Variants of a nanobody against a cytidylate kinase-like protein

The site on this cytidylate kinase-like family protein from Eubacteriales poses a mixed chemical problem. Its helices and loops expose tryptophan, methionine and tyrosine side chains among many arginines and glutamates. A binder has to cover the nonpolar surface without leaving the neighbouring charges buried and unpaired. The binder here is a nanobody of 119 residues. All structures and effects below are predicted, and none rests on a binding measurement.

Target sequence: MKARTITISRQYGSGGHEVAKKLSEALGLPCYDNEVISLAAKESGAQLWEFQMAENLRDTNFIYNLSMIAPHSDIQEEPYSVKLFRAQSEAMAELAGRGPAVFVGRCGNFVLRQDPEAVHFFICGSLTKRTERAVAQYGLAERGAQREVDRVDRQRAAYYGVNTNWRWGDGSYYDLVINTDRLGVDGAVATILDYLNQLE

Starting nanobody: QVQLQESGGGLVQAGGSLRLSCAASGSVSSIIAMGWYRQAPGKEREFVAAIDTLDSTDYRDSVKGRFTISRDNAKNTVYLQMNSLKPEDTAVYYCAALSYRGYDLLDYWGQGTQVTVSS

Modelled complex:
């Protein structure tokens, strides 16, 4: 099987992170998540905290609205959120340039969209199953768990939309969308490996 | 899951001091860092200060030397001592926490406390 860069986008609680880790092991590829923001911080001079909070910002609608109405005729410094996203994107591209790898989140399907060898996946599940996983395995308290799961996905969708102008989870932006409700993590991994095999 | 309650805001004259507190409750054992952001009207929410579970601290350049972040693990509380306050420090100050839930680092926010610095 030819080694290819893989991007994994996912709904919270879908098992997407577990899928990415198992793919990394099965393919003998590095799996990057935090390393992207560590490199972005080193090369940009911004603090690691700023990248961690940028993905989880609650008020991305405010930033989006400001960017849509800001005058373009004035000479102004670009928004800080744009600087952070550019630094993160450059770090991802640099890591991808070192060889095939698995990237988790951080708009990877958009950042690496021009790499003809990269393959892009979205891992999803029903809200019920994702909530069950989060409570049973991730330590969410049962009370309010469903709202917490939904909140995280809204934050991811908003972050993705602001930085890419694409719709998060839209199937046209991925090579395969996999729902883990029936297949589980192992079944999703097997399906992805079969898909990659077909590209040979 | 994590609830954050700020206190200590208010009106103060330029050059004065305030101490903000943020008490965390709920599932606090997986918190890896807490900190403060602030937002003035019409501006982006901006980082102010943070402290992690190893007491490593970080500050926005404009507040270094004037603000000090500290924590009390026994009370799950973080403090922001703000000295030599300036009118440009006027903002709503939000407490934030980062906590692991599975493989994802989730953010939690307080409701915010108003700090107003008059000239």
């Amino acid at each position: 099987m030819k080694a290819r860069t893989i991007t994994i986008s996912r709904q919270y609680g879908s098992g997407g992170h577990e899928v990415a880790k198992k793919l990394s092991e099965a393919l003998g590829l590095p799996c990057y998540d935090n390393e992207v923001i560590s490199l972005a911080a080193k090369e940009s001079g911004a603090q690691l905290w700023e990248f961690q909070m940028a993905e989880n910002l609650r008020d991305t609608n405010f930033i989006y609205n400001l960017s849509m109405i800001a005058p373009h005729s004035d000479i102004q410094e670009e928004p800080y959120s744009v600087k952070l996203f550019r630094a993160q994107s450059e770090a991802m591209a640099e890591l991808a340039g070192r060889g095939p790898a698995v990237f988790v989140g951080r708009c990877g399907n958009f950042v690496l969209r021009q790499d003809p060898e990269a393959v892009h996946f979205f891992i999803c599940g029903s809200l019920t199953k994702r909530t069950e996983r989060a409570v049973a395995q991730y330590g969410l308290a049962e009370r309010g768990a469903q709202r917490e799961v939904d909140r995280v996905d809204r934050q991811r969708a908003a972050y993705y939309g602001v930085n890419t102008n694409w719709r998060w989870g839209d199937g046209s932006y991925y090579d395969l969308v996999i729902n883990t409700d029936r297949l589980g993590v192992d079944g999703a991994v097997a399906t992805i490996l079969d898909y990659l095999n077909q590209l040979e | 899951q994590v609830q954050l309650q700020e206190s200590g805001g208010g009106l103060v004259q330029a050059g004065g001091s305030l101490r903000l507190s943020c008490a965390a409750s709920g599932s606090v054992s997986s918190i890896i860092a807490m900190g403060w952001y602030r937002q003035a009207p019409g501006k982006e929410r901006e980082f102010v200060a943070a402290i992690d579970t190893l007491d490593s601290t970080d500050y926005r350049d404009s507040v270094k030397g004037r603000f000090t972040i500290s924590r009390d693990n026994a009370k799950n509380t973080v403090y922001l001592q703000m000295n030599s306050l300036k009118p440009e420090d006027t903002a709503v100050y939000y407490c934030a926490a980062l906590s692991y839930r599975g493989y994802d680092l989730l953010d939690y926010w307080g409701q915010g406390t108003q700090v107003t610095v008059s000239s």

Numbering is sequential along each chain and follows no antibody scheme. Each mutant is made from and compared with the parent, the best design so far.

Leu98Asp + Leu105Asp is predicted to bind far worse than the starting design. Both positions lie in CDR3, the third binding loop. Leu98 rests against the target's Trp49, Gln52 and Met53, and Leu105 also meets Gln52. The mutant has no reliable placement on the target. Carboxylates are costly to remove from water and probably suit this uncharged helical patch poorly.

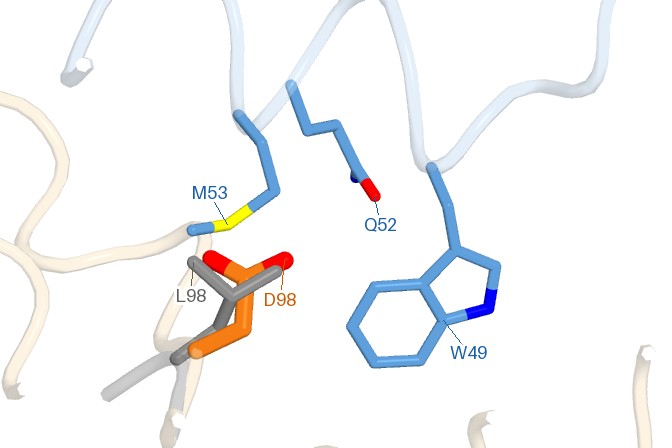
Leu98Asp overlaid on the parent's pose, with the old side chain gray, the new one orange, and target Trp49, Gln52 and Met53 blue. Each close-up shows one of several predicted models, with close polar atoms joined by dashes; a bond that most other predictions lack is treated as absent in the text.

Leu106Arg, also in CDR3, gives a large predicted loss. The parent's leucine sits among the target's Tyr12, Glu148 and Val152, whereas the mutant yields no dependable complex. Although arginine could in principle pair with Glu148, the result suggests that a compact nonpolar side chain fits this space better.

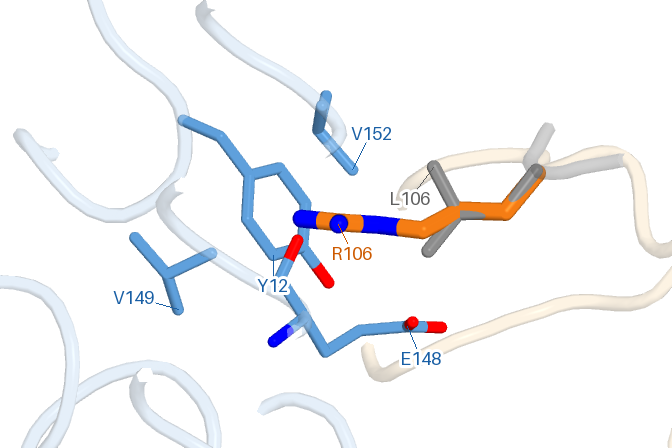
Leu106Arg overlaid on the parent's pose, beside target Tyr12, Glu148, Val149 and Val152.

With Ala50Tyr + Leu98Asn, the modelled interface deteriorates sharply. Ala50 in CDR2 and Leu98 both touch the target's Trp49 in the parent, and the mutant's position is uncertain. Tyrosine may crowd the tryptophan, and asparagine offers it less nonpolar surface, but the two effects cannot be separated.

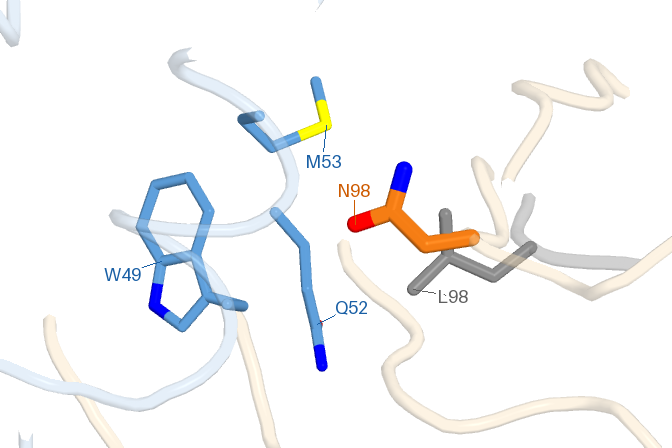
Leu98Asn with target Trp49, Gln52 and Met53.

Ala33Ser + Met34Thr, in CDR1, is expected to be a stronger binder. Neither alanine nor serine at 33 has a lasting target contact, and threonine at 34 gives up methionine's marginal touch on the target's Trp49. The binder's Asp107 also loses contact with target Met53. These contacts do not explain the gain. Both mutations enter the parent.

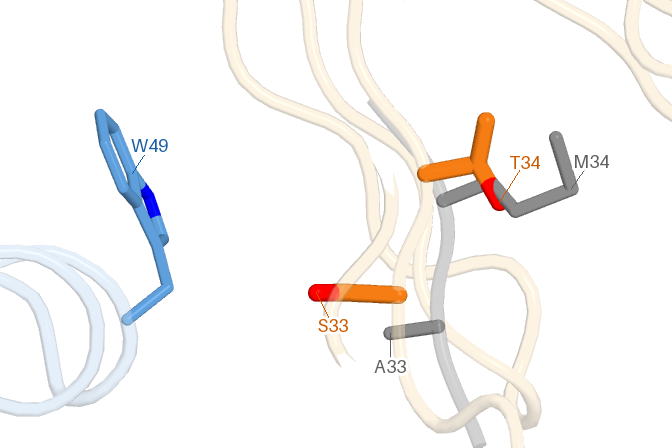
Ala33Ser + Met34Thr with target Trp49.

For Gly102Ser, the predicted effect is strongly negative. This CDR3 glycine only grazes the target's Tyr138, yet with serine no convincing binding mode emerges. Glycine permits backbone angles and close approaches that other residues resist, so its value may lie in the shape of the loop.

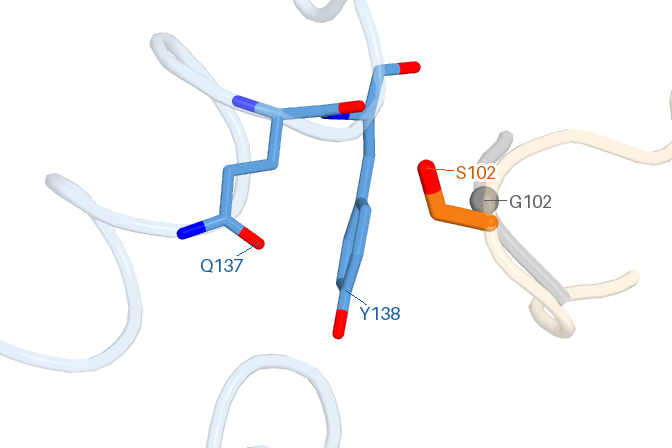
Gly102Ser overlaid on the parent's pose, near target Gln137 and Tyr138.

Asp104Thr + Asp107Leu is expected to be a much weaker binder. In the parent's CDR3, Asp104 forms salt bridges with the target's Arg10 and Arg156. Asp107 pairs with target Arg151, hydrogen-bonds to Gln155 and lies against Asn56. The mutant cannot be placed with confidence, plausibly because neutral side chains leave these arginines without countercharges.

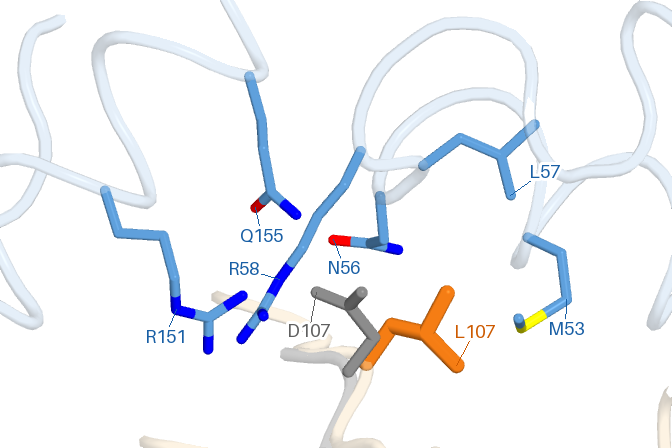
Asp107Leu overlaid on the parent's pose, with target residues including Asn56, Arg151 and Gln155.

Tyr103Leu + Leu105Phe brings a large predicted loss. The binder's Tyr103 lies along His17, Glu18 and Lys21 of a target helix, while Leu105 touches target Gln52 and hydrogen-bonds through its backbone to Asn56. The mutant's contacts are unresolved. Leucine may be a poor substitute for a flat ring with a polar tip, or phenylalanine may be too bulky at 105.

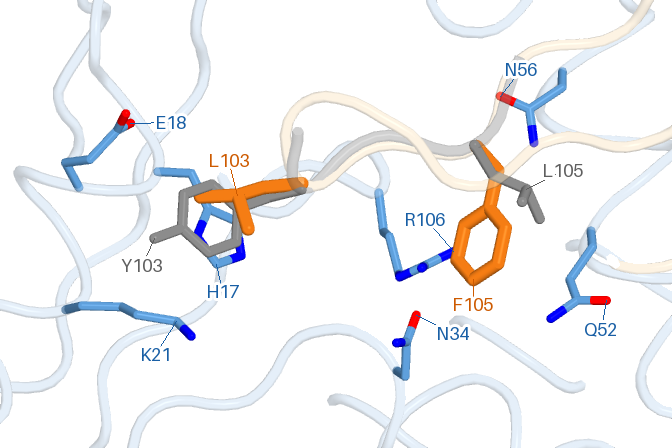
Tyr103Leu + Leu105Phe with target residues including His17, Glu18, Lys21, Gln52 and Asn56.

Leu106Tyr + Asp107Thr is predicted to bind much worse. It puts a larger ring where leucine meets the target's Glu148 and Val152, and removes the charge that pairs with target Arg151. No trustworthy arrangement results, and either change could be responsible.

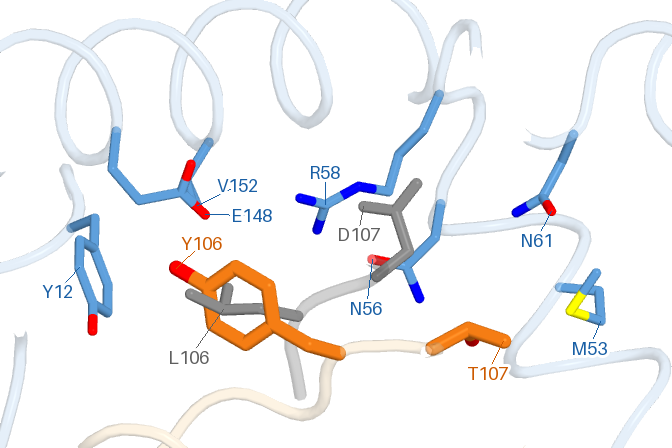
Leu106Tyr + Asp107Thr with target residues including Tyr12, Asn56, Glu148 and Val152.

With Leu54Asp + Arg101Phe, the modelled interface improves. Position 54 in CDR2 has no persistent target contact before or after. In CDR3, Phe101 keeps arginine's backbone hydrogen bond to the target's Tyr12 and its contact with Leu140, and now also reaches Gly139. Next door, the binder's Tyr100 gains a hydrogen bond to target Asn34. A neutral ring may cover this uncharged stretch of target loop better than arginine does, though neither mutation is tested alone. Both are carried forward.

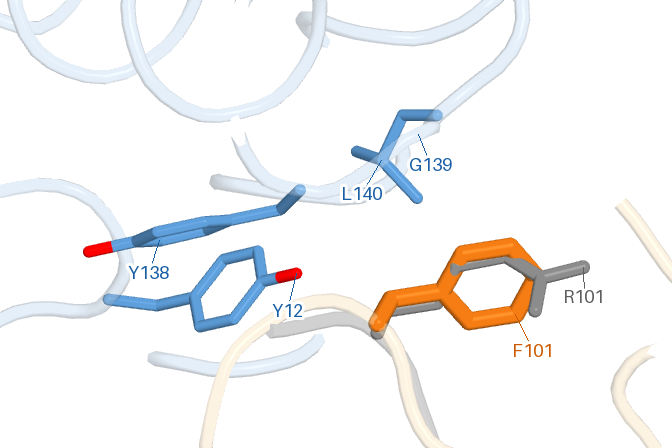
Arg101Phe with target Tyr12, Tyr138, Gly139 and Leu140.

Gly102Pro has a strongly negative predicted effect. In the current parent, Gly102 makes a main-chain hydrogen bond with the backbone of the target's Tyr138. The mutant finds no well-defined position. Proline restricts the backbone and has no amide hydrogen, so it probably cannot reproduce the glycine's geometry.

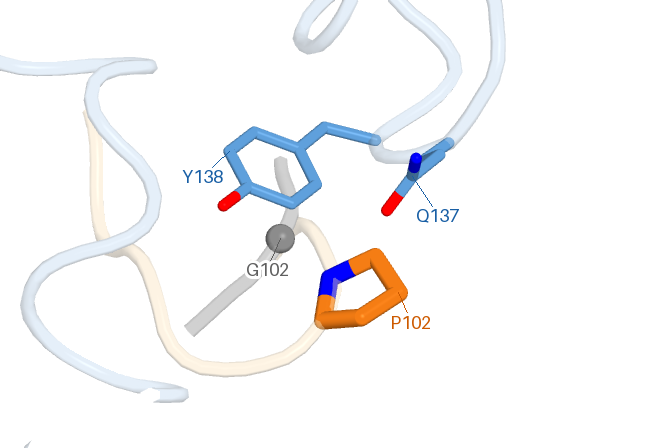
Gly102Pro overlaid on the parent's pose, near target Gln137 and Tyr138.

Gly102Ile is expected to be a far weaker binder. Isoleucine retains the backbone groups available for bonding to target Tyr138, yet no credible complex forms. Its branched side chain may obstruct the close approach or distort the loop.

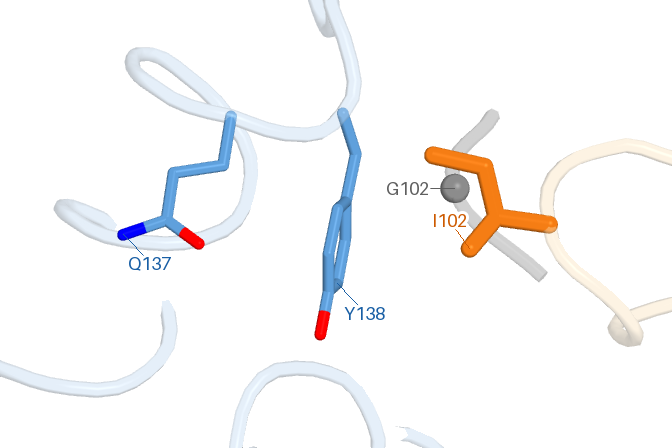
Gly102Ile with target Gln137 and Tyr138.

Thr34Ser + Gly102Asp is predicted to bind worse. Ser34 lacks the faint contact that threonine makes with target Trp49 in this parent. In place of glycine's bond to target Tyr138, Asp102 forms a salt bridge with the target's Arg156, a hydrogen bond to His17 and a backbone hydrogen bond to Arg10. The nanobody shifts: its Ile32 and Ser33 meet target Leu48, and its Tyr37 meets target Gln52, while its Gln1 and Asp58 leave target Ala141 and Gln47, respectively. Attractive new contacts apparently do not repay the loss of the parent's arrangement.

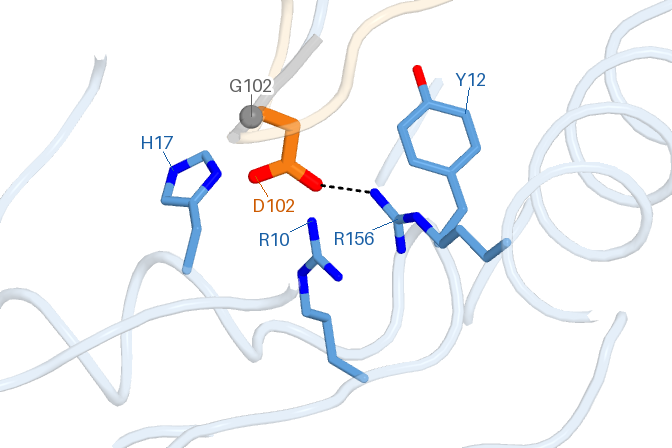
Gly102Asp with the parent overlaid on the new pose, beside target Arg10, Tyr12, His17 and Arg156.

For Ser33Ile + Leu106Trp, the predicted loss is large. Ser33 by now rests against the target's Trp49, and Leu106 sits among target Tyr12, Glu148 and Val152. The mutant's placement is unreliable. Both replacements add bulk at existing contacts, so crowding is a reasonable inference.

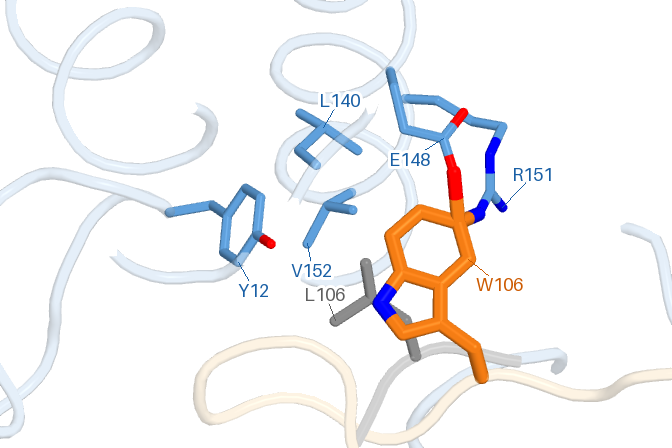
Leu106Trp with target Tyr12, Leu140, Glu148, Arg151 and Val152.

With Tyr103Arg + Leu106Tyr, the modelled interface deteriorates greatly. Arginine replaces the ring lying on the target's His17, Glu18 and Lys21, and tyrosine enlarges the side chain facing target Val152. No new contacts can be assigned with confidence. Since every other replacement of Leu106 also accompanies a large predicted loss, this mutant says little about position 103 alone.

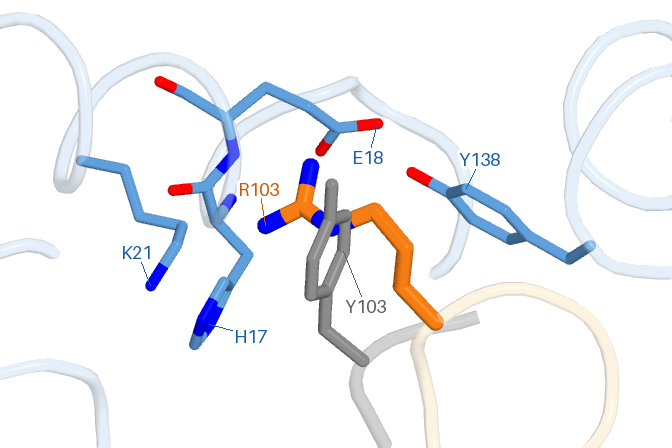
Tyr103Arg overlaid on the parent's pose, beside target His17, Glu18, Lys21 and Tyr138.

Tyr100Lys, in CDR3, gives a predicted gain. Tyrosine's hydrogen bond to the target's Asn34 disappears, and lysine finds no stable partner on the target. Elsewhere, the binder's Ser33 gains a hydrogen bond to target Trp49, and its Phe101 comes against target Tyr138. The benefit may therefore be indirect, through a better seating of the loops. The mutation is kept.

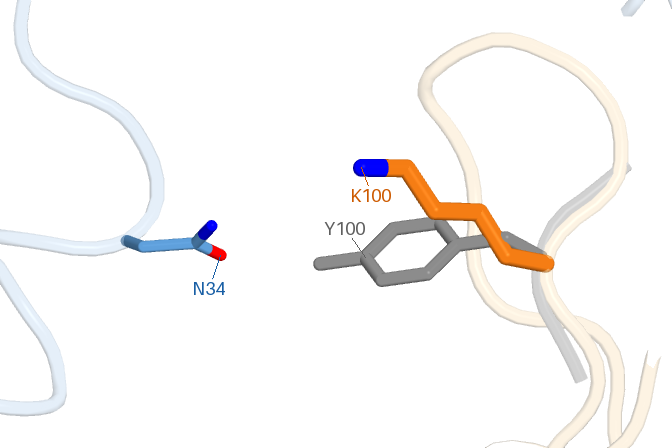
Tyr100Lys with target Asn34.

The best design of the series is Ala33Ser + Met34Thr + Leu54Asp + Tyr100Lys + Arg101Phe. It is predicted to bind far better than the start, and its interface is modelled with confidence.

Final nanobody: QVQLQESGGGLVQAGGSLRLSCAASGSVSSIISTGWYRQAPGKEREFVAAIDTDDSTDYRDSVKGRFTISRDNAKNTVYLQMNSLKPEDTAVYYCAALSKFGYDLLDYWGQGTQVTVSS

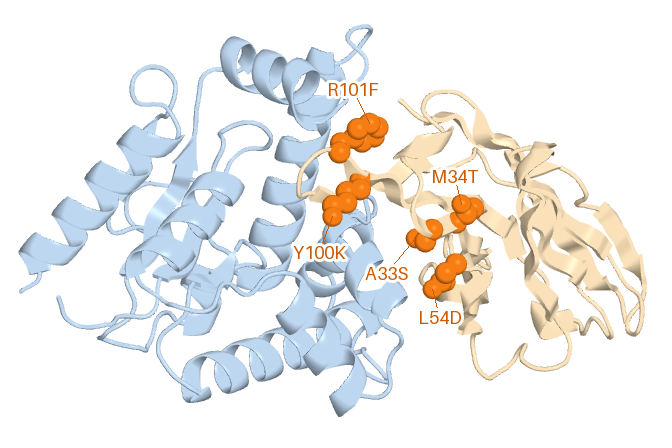
The final complex, with the target pale blue, the binder pale orange and the side chains that differ from the start as orange spheres.

For this target, the predictions favor an interface carried mainly by CDR3, with acidic and nonpolar side chains each in their own place. Aspartates at 104 and 107 answer the target's Arg10, Arg156 and Arg151. Leucines at 98 and 105 cover the target helix bearing Trp49, Gln52 and Met53, Leu106 fits beside target Tyr12 and Val152, and Tyr103 lies on the helix around target His17. Glycine at 102 brings the loop against the backbone of target Tyr138. Single mutations support Gly102 and Leu106 directly, while the other preferences rest on paired changes. Framework residues, including Gln1, Tyr37, Glu44, Phe47 and Trp109, extend the interface but are untested.

Around this core, the predictions favor lysine over tyrosine at 100, phenylalanine at 101 together with Asp54, and the small polar pair Ser33 and Thr34. They disfavor replacing Gly102, putting charge or large rings at 106, making the leucines at 98 and 105 polar, and neutralizing the aspartates that face the target's arginines.